# Designing an antibody Fv against a Halobacteriales transcriptional regulator

The target is a transcriptional regulator from Halobacteriales, or possibly one domain of it.

Target sequence: MSEVDDAILEFLHALGRPGGAQVALPPRPIWYHLVNELETLDKSPATFSRRLKQLTERGLLEMRDENAAYYRISETGLAYLDGEITAEQLLLSEE

Starting Fv: VH: QVQLVQSGGGVVQPGRSLKLSCLASGYTGRIRFMNWVKQRPGRGLEWIGRINEESGDIHYNQDFKDRFTISRDKSKNTLYLQMNSLRPEDTAVYYCARGGFFSLDDWGQGTLVTVSS VL: DIQMTQSPSTLSASVGDRVTITCKASENVSFLLSWYQQKPGKAPKLLIYGASNLQTGVPSRFSGSGSGTDFTLTISSLQPDDFATYYCGQFNRLPWTFGQGTKVEVK

A model of the two together, with the target as the first chain:
């Protein structure tokens, strides 16, 4: 788990459930906010796309639609942010 | 059940230094950021700065950068605020707080610092 | 730095009243605004994050709304436990900044 991963998870968590459903976003708006608005991360859009895919494969994110690249935080992702699941427990699928 | 227990406050004369401590316990995940926040009596909250618990990178509010230093002893899970050249306007309650990129979620109980001649 | 201005500074209310507190940012902070409750002698407690999301364990009578520069905290039916000072804080751009606070006191 990297600082970019934590930033993505926390950003998607902060979007919340404005209409009762967890907000999902494609990679570029996520990248734009975290890089251009916060000025604390300096990573490419391609880096964000790779991390979003990896976080989804690990179960920390889920896609709103199987065929669409719109990501939202999963129940497992929330458990990670709350400290109920450790980074070590998530390493089982690094390959 | 993260717990942040603070210590190190007291009464000091202007021009002196004081080091505040914040002990973190009871968490199993990454802390992410530890922050210091100042609250003067009858006033609002001022963010002092934060340390990234993994990288060690520190960001300061410019108003505090000259006299205050944030540090951490990772082996003791303890956050420090070194305050130098103290002035009467530094009289406040100082909080440590754990947070992520977008919130301050868990707060210590606060430490009173009184700077008086 | 982004300046956060709360209104009103002090509010007198009775149990059962609907209480509304506003927070205005000097610049766009998107949805990255949080609300905190603080009682005398205690640390602030997070109530609302991301403008409208209720923190775990916070009663449903608390709600938040707004985006951009104008935000509102609402308590639908004030309870005795809700007499406290409330702060908004923005987390869109460093340094993090907070409103001056709104004290909700017994009428």
């Amino acid at each position: 788990m990297s600082e970019v991963d934590d930033a993505i998870l926390e950003f998607l968590h902060a979007l919340g459930r404005p209409g009762g459903a967890q907000v999902a976003l494609p990679p570029r708006p996520i990248w734009y906010h975290l890089v251009n608005e916060l000025e604390t991360l300096d990573k490419s859009p391609a880096t964000f796309s790779r991390r979003l895919k990896q976080l989804t494969e690990r179960g920390l994110l889920e896609m709103r639609d199987e065929n669409a690249a719109y990501y939202r935080i999963s129940e497992t992702g929330l458990a990670y942010l709350d400290g109920e699941i450790t980074a070590e427990q998530l390493l089982l699928s690094e390959e | 059940q993260v717990q942040l227990v603070q210590s190190g406050g007291g009464v000091v004369q202007p021009g002196r230094s004081l080091k505040l401590s914040c002990l973190a316990s009871g968490y199993t995940g990454r802390i992410r950021f530890m922050n210091w926040v100042k609250q003067r009596p009858g006033r609002g909250l001022e963010w002092i700065g934060r340390i990234n618990e993994e990288s060690g990178d520190i960001h300061y509010n410019q108003d505090f950068k000259d006299r205050f230093t944030i540090s951490r002893d990772k082996s003791k899970n303890t956050l420090y605020l070194q305050m130098n050249s103290l002035r009467p306007e530094d009289t406040a309650v100082y909080y440590c707080a754990r947070g992520g990129f977008f919130s301050l979620d868990d707060w210590g109980q606060g430490t009173l610092v009184t700077v008086s001649s | 730095d982004i300046q956060m201005t709360q209104s009103p500074s002090t509010l007198s209310a009775s149990v059962g009243d609907r209480v509304t507190i506003t927070c205005k940012a000097s610049e766009n902070v998107s949805f990255l605004l949080s609300w905190y409750q603080q009682k005398p002698g205690k640390a602030p407690k997070l109530l609302i994050y991301g403008a409208s999301n209720l923190q775990t364990g916070v009663p449903s009578r608390f709600s938040g709304s707004g985006s951009g520069t104008d935000f509102t905290l609402t308590i639908s039916s004030l309870q005795p436990d809700d007499f406290a000072t409330y702060y908004c804080g923005q987390f869109n751009r460093l340094p993090w900044t907070f409103g001056q606070g709104t004290k909700v006191e017994v009428k």

The site is largely helical and mixes acidic side chains, such as E3, D6, E10 and E37, with nonpolar ones, such as F11, A14 and L38. Binder residues are marked VH or VL and numbered sequentially along each chain; unmarked residues belong to the target.

Every structure and outcome here is a model's prediction, with nothing measured in a lab. Each mutant is built on and compared with the current lead, the best design so far.

## VL F31->W

VL F31, in CDR-L1, rests against F11, A14 and L15. With tryptophan here, predicted binding goes down. The model cannot place the mutant reliably; the larger ring may not fit this nonpolar patch.

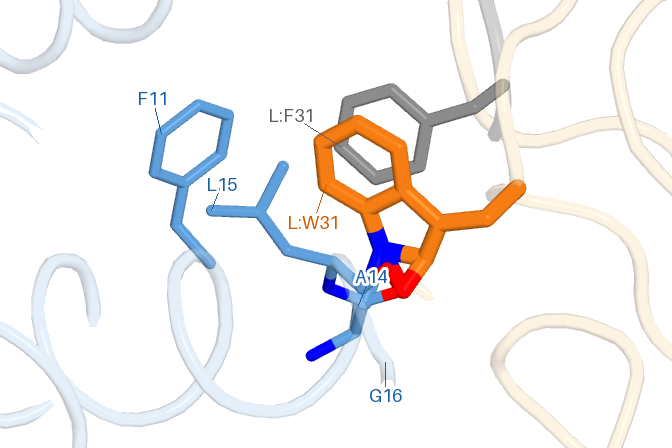
VL F31->W near F11, A14 and L15, with the old side chain gray, the new one orange and target residues blue. These views use one predicted model apiece and draw its polar contacts as dashes; the text goes by what most predictions agree on, which may be fewer bonds.

## VH T28->S, R98->K and F102->Y

VH T28 hydrogen-bonds to the G83 backbone, VH R98 grazes L81, and VH F102 contacts E10, F11, L34 and L38. These mutations yield a binder predicted to grip less firmly. Its docking is uncertain. Burying a new hydroxyl at VH 102 could be costly, but no single change can be blamed.

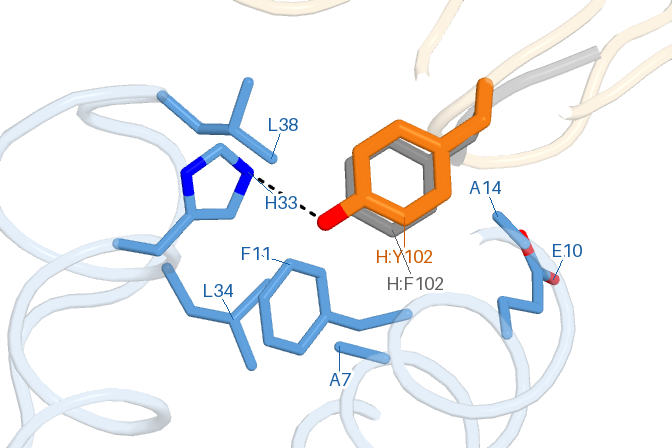
VH F102->Y near E10, F11, L34 and L38.

## VH R30->Y and N52->D

VH R30, in CDR-H1, forms a salt bridge with D6 and hydrogen-bonds to Y80 and the M1 backbone. VH N52, in CDR-H2, hydrogen-bonds to E3. The binder's predicted grip is tightened, and this mutant becomes the current lead.

VH Y30 lies across D6, E10, Y80 and L81 and hydrogen-bonds to E10. That broad contact may outweigh two apparent costs: VH D52 puts negative charge near E3, and VH R32 loses its salt bridge to E10.

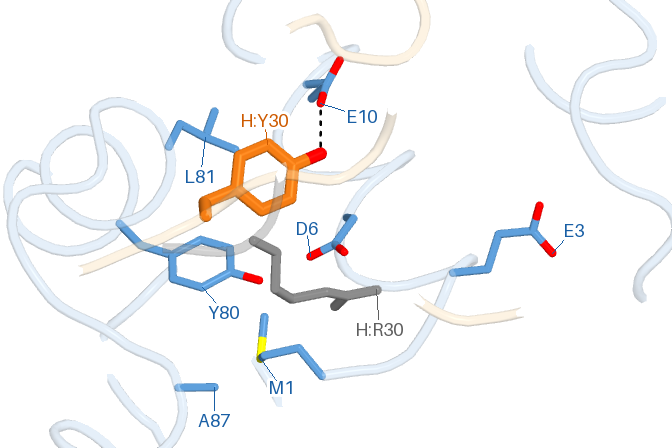
VH R30->Y near D6, E10, Y80 and L81.

## VH I31->P with VL S30->T and L32->W

Neither VH I31 nor VL S30 has a lasting target contact, while VL L32 touches L38. Together, the mutations are predicted to benefit binding, and all are carried forward.

VL W32 meets F11, A14 and H33, hydrogen-bonding to the last, and VL T30 also reaches H33. The indole plausibly covers more surface, while VH P31, still out of contact, may stiffen its loop. Their shares cannot be separated.

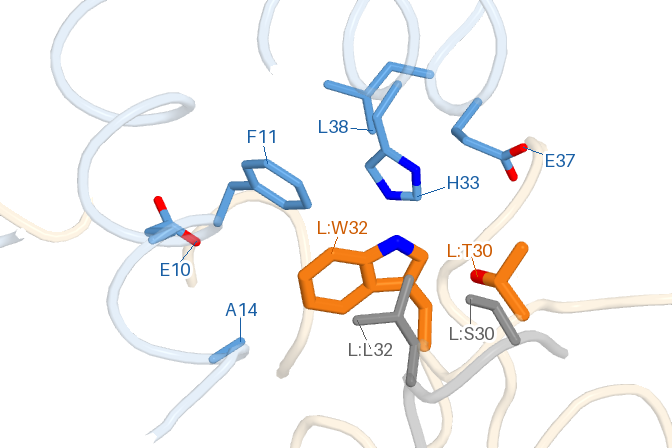
VL L32->W and S30->T near F11, A14, H33 and L38.

## VH G100->N

VH G100, in CDR-H3, only brushes E10. With asparagine here, predicted binding falls sharply. VH N100 gains a hydrogen bond to E10, so the contacts do not explain the loss. Replacing glycine may strain the loop in this setting.

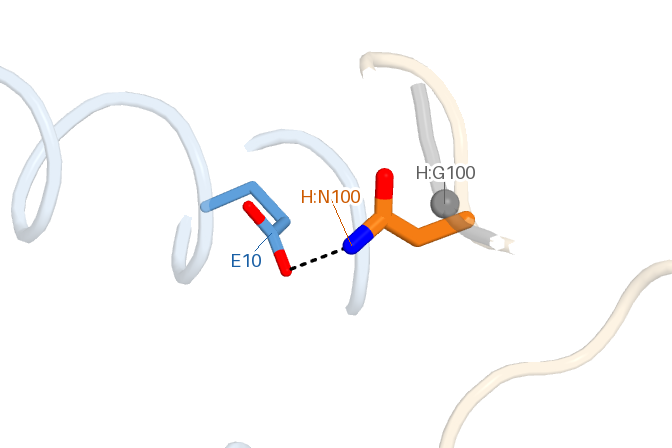
VH G100->N beside E10.

## VH G100->N and F101->H with VL N92->A

VH G100 brushes E10, and VH F101 spans E3, D6, A7, E10, L38 and L41. VL N92, in CDR-L3, hydrogen-bonds to E37. The combination yields a binder predicted to grip more firmly, and it becomes the current lead.

VH H101 keeps much of the ring contact and adds side-chain hydrogen bonds to E3 and E10, apparently suiting these acidic neighbours. VH N100 rests against E10, and VL A92 forms a backbone-to-backbone hydrogen bond with E39. Since VH G100->N fares badly alone, its effect seems to depend on the accompanying changes.

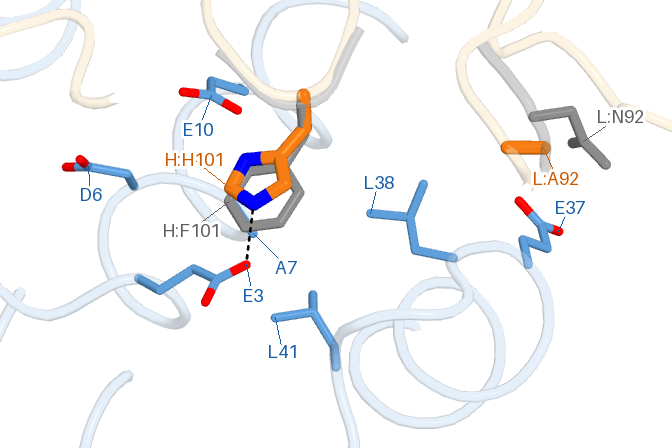
VH F101->H and VL N92->A near E3, E10, E37 and L38.

## VH Y30->R and R32->Y with VL T30->Y

VH Y30 covers D6, E10, Y80 and L81. VH R32 now forms a salt bridge with D6, and VL T30 hydrogen-bonds to E37. The modelled grip is greatly loosened. No dependable pose emerges, perhaps because several polar anchors are replaced at once.

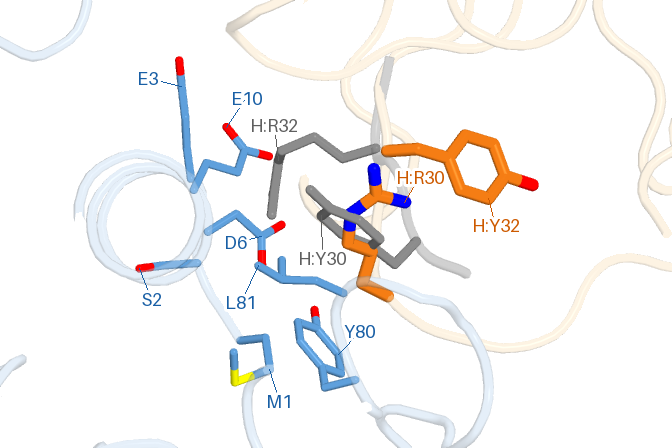
VH Y30->R and R32->Y near D6, E10, Y80 and L81.

## VH T28->Q, Y30->D and N100->S

VH T28 touches G83 and T86, VH Y30 covers its patch around Y80, and VH N100 contacts E10. These changes are predicted to be highly detrimental to binding.

VH S100 still reaches E10, but VH Q28 only skims G83, and VH D30 scarcely meets D6 and Y80. Trading a ring for a short acid beside D6 probably contributes.

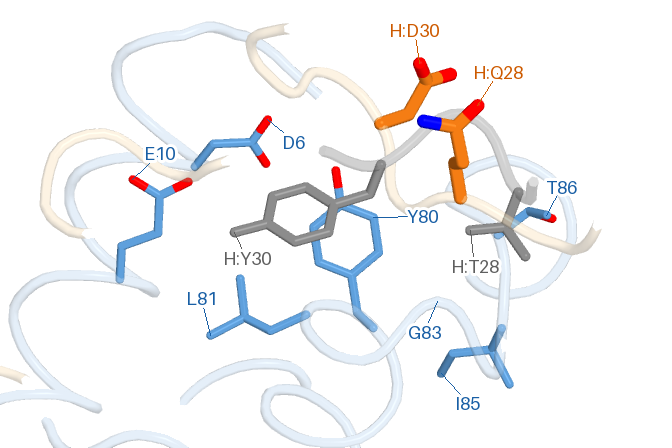
VH Y30->D and T28->Q near D6, Y80, G83 and T86.

## VH F33->I and F102->E

VH F33 leans against E3, and VH F102 against E10 and A14. With both replaced, predicted binding drops steeply. The model finds no convincing placement. Glutamate at VH 102 could repel E10, though the lost ring at VH 33 may matter too.

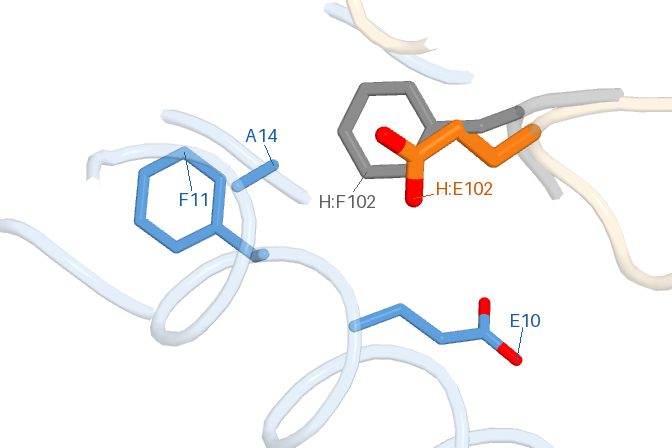
VH F102->E laid onto the earlier pose, near E10, F11 and A14.

## VL R93->H

VL R93 hydrogen-bonds to the N36 backbone. Histidine yields a binder predicted to grip about as firmly, and the current lead stays. VL H93 only grazes E37 and E39, suggesting that the lost bond contributes little.

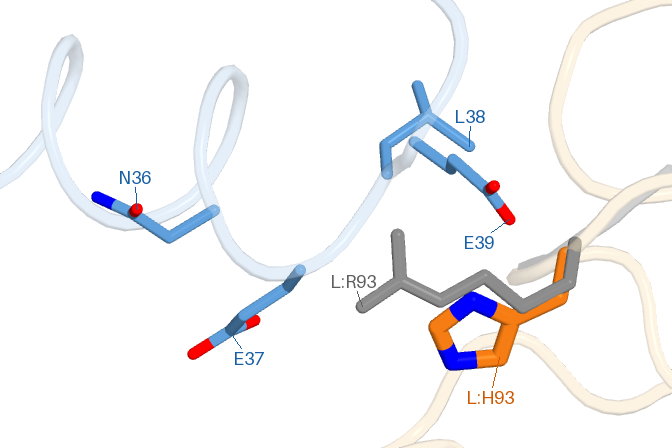
VL R93->H near N36, E37 and E39.

## VH Y30->F and D52->N with VL F31->R

VH Y30 hydrogen-bonds to E10, VH D52 sits near the like-charged E3, and VL F31 contacts F11, A14 and L15. The predicted grip is much weakened.

VH N52 regains its hydrogen bond to E3, but VH F30 hardly reaches D6 and Y80, and VL R31 keeps only L15. The missing hydroxyl and a charge on the nonpolar patch are both plausible causes.

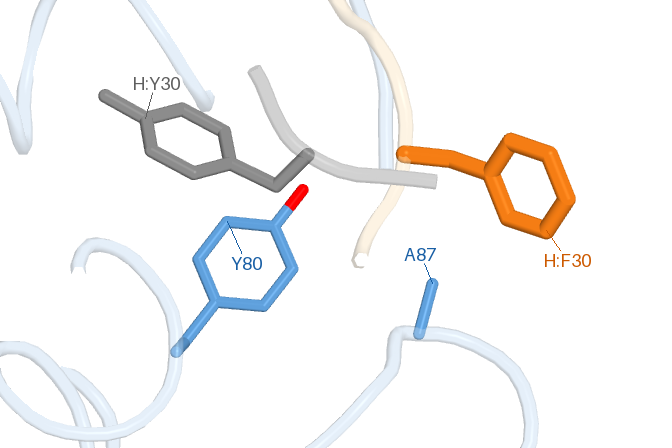
VH Y30->F near Y80 and A87, with the old binder laid onto the new pose.

## VH Y30->T with VL F31->L and N53->G

VH Y30 and VL F31 cover the patches around Y80 and F11, respectively. VL N53, in CDR-L2, hydrogen-bonds to the A14 backbone. The mutations are predicted to harm binding severely.

VH T30 contacts only Y80, hydrogen-bonding to its backbone. VL L31 just brushes L15, and VL G53 loses touch with the target. The smaller residues probably leave too much surface uncovered.

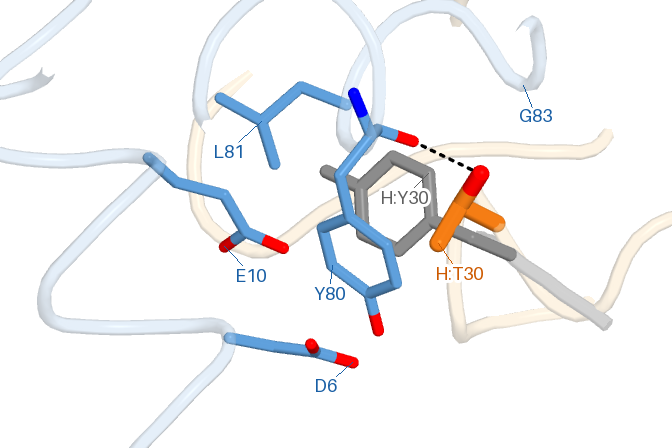
VH Y30->T near D6, E10, Y80 and L81.

## VL T30->H and W32->R

Both original residues now hydrogen-bond to E37, and VL W32 also contacts F11, L34 and L38. Predicted binding goes down a long way. The pose is unreliable, but arginine seems a poor substitute for an indole among those nonpolar residues, even with E37 nearby.

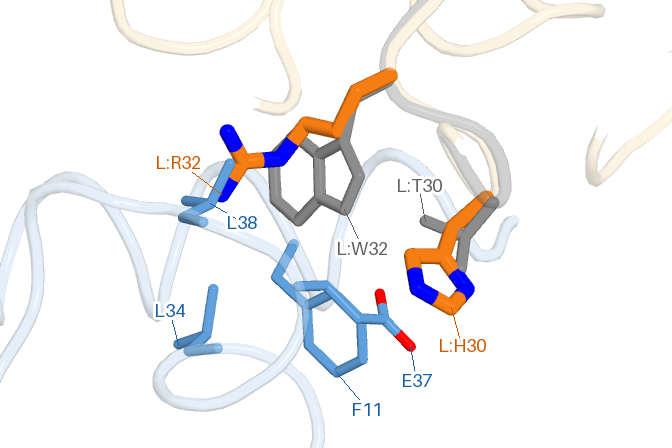
VL W32->R and T30->H laid onto the earlier pose, near F11, L34, E37 and L38.

## VL W96->F

VL W96, in CDR-L3, makes no sustained target contact. Phenylalanine yields a binder predicted to grip more firmly, and it becomes the current lead. VL F96 makes no such contact either, leaving the gain unexplained; it may help the neighbouring loops settle.

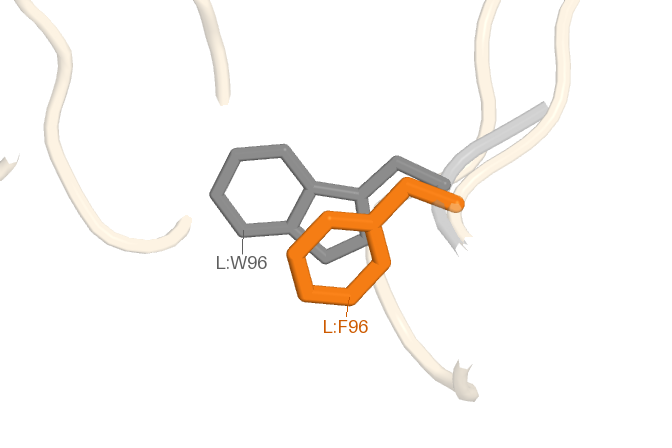
VL W96->F, with no target residue close enough to draw.

## VH R32->Y

VH R32 lies against E3 and D6, forms a salt bridge with D6 and hydrogen-bonds to the S2 backbone. The predicted grip is drastically loosened, and the model cannot dock the mutant with confidence. This lone change suggests that the acidic corner needs arginine's charge or shape.

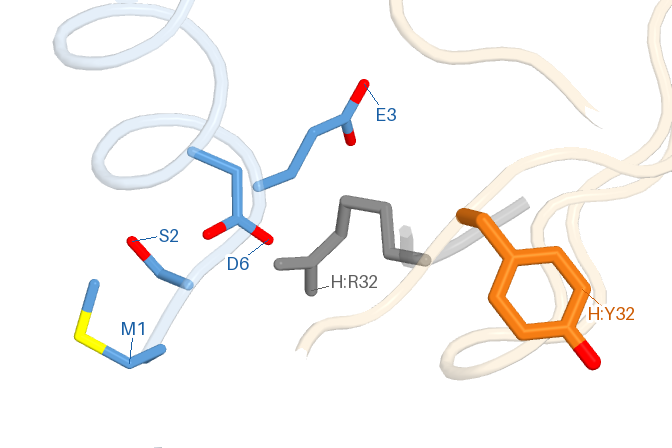
VH R32->Y near S2, E3 and D6.

## VH G29->S and Y30->S

VH G29 has no persistent contact, while VH Y30 spans D6, E10, Y80 and L81. The pair is predicted to be very damaging to binding. VH S29 grazes T86 and VH S30 loses contact, probably because serine is too short. Losing glycine's flexibility may add to the cost.

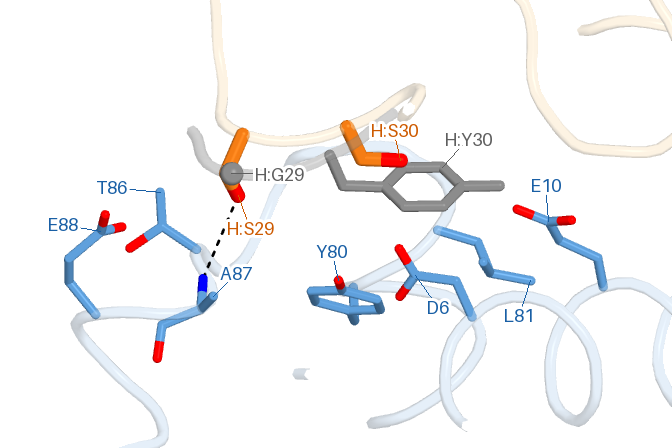
VH Y30->S and G29->S near D6, E10, Y80 and T86.

## The final design and what the target wants

The best design is the lead established by VL W96->F. It also carries VH R30->Y, I31->P, N52->D, G100->N and F101->H, plus VL S30->T, L32->W and N92->A. It is predicted to bind far better than the starting Fv, with a confidently modelled interface.

Final Fv: VH: QVQLVQSGGGVVQPGRSLKLSCLASGYTGYPRFMNWVKQRPGRGLEWIGRIDEESGDIHYNQDFKDRFTISRDKSKNTLYLQMNSLRPEDTAVYYCARGNHFSLDDWGQGTLVTVSS VL: DIQMTQSPSTLSASVGDRVTITCKASENVTFWLSWYQQKPGKAPKLLIYGASNLQTGVPSRFSGSGSGTDFTLTISSLQPDDFATYYCGQFARLPFTFGQGTKVEVK

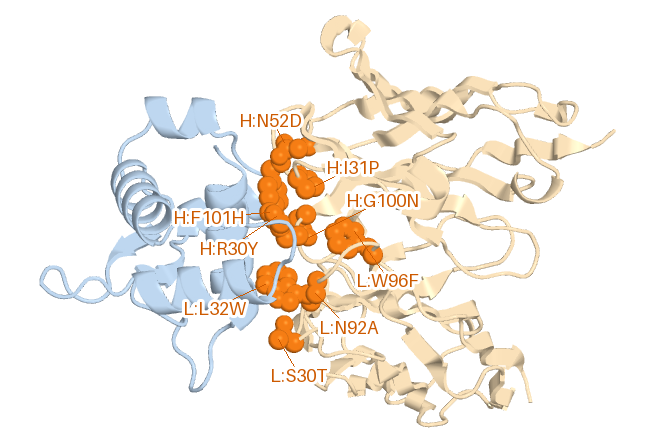
The final complex, with the target pale blue, the binder pale orange and side chains that differ from the start as orange spheres.

On the acidic face, the predictions favor arginine at VH 32 for D6, and rings that can donate hydrogen bonds: tyrosine at VH 30 for E10, reaching across to Y80 and L81, and histidine at VH 101 for E3 and E10.

On the nonpolar surface, they favor phenylalanine at VL 31 and VH 102, and tryptophan at VL 32, which joins VL T30 in bonding to E37. Away from the target they prefer phenylalanine at VL 96, while VL 93 tolerates histidine.

The predictions argue against tyrosine at VH 32, tryptophan at VL 31, and asparagine at VH 100 without its accompanying changes. They also disfavor shrinking VH Y30 or putting charges in place of the contacting rings, though that evidence, like the support for most of the rings, comes from combined mutations.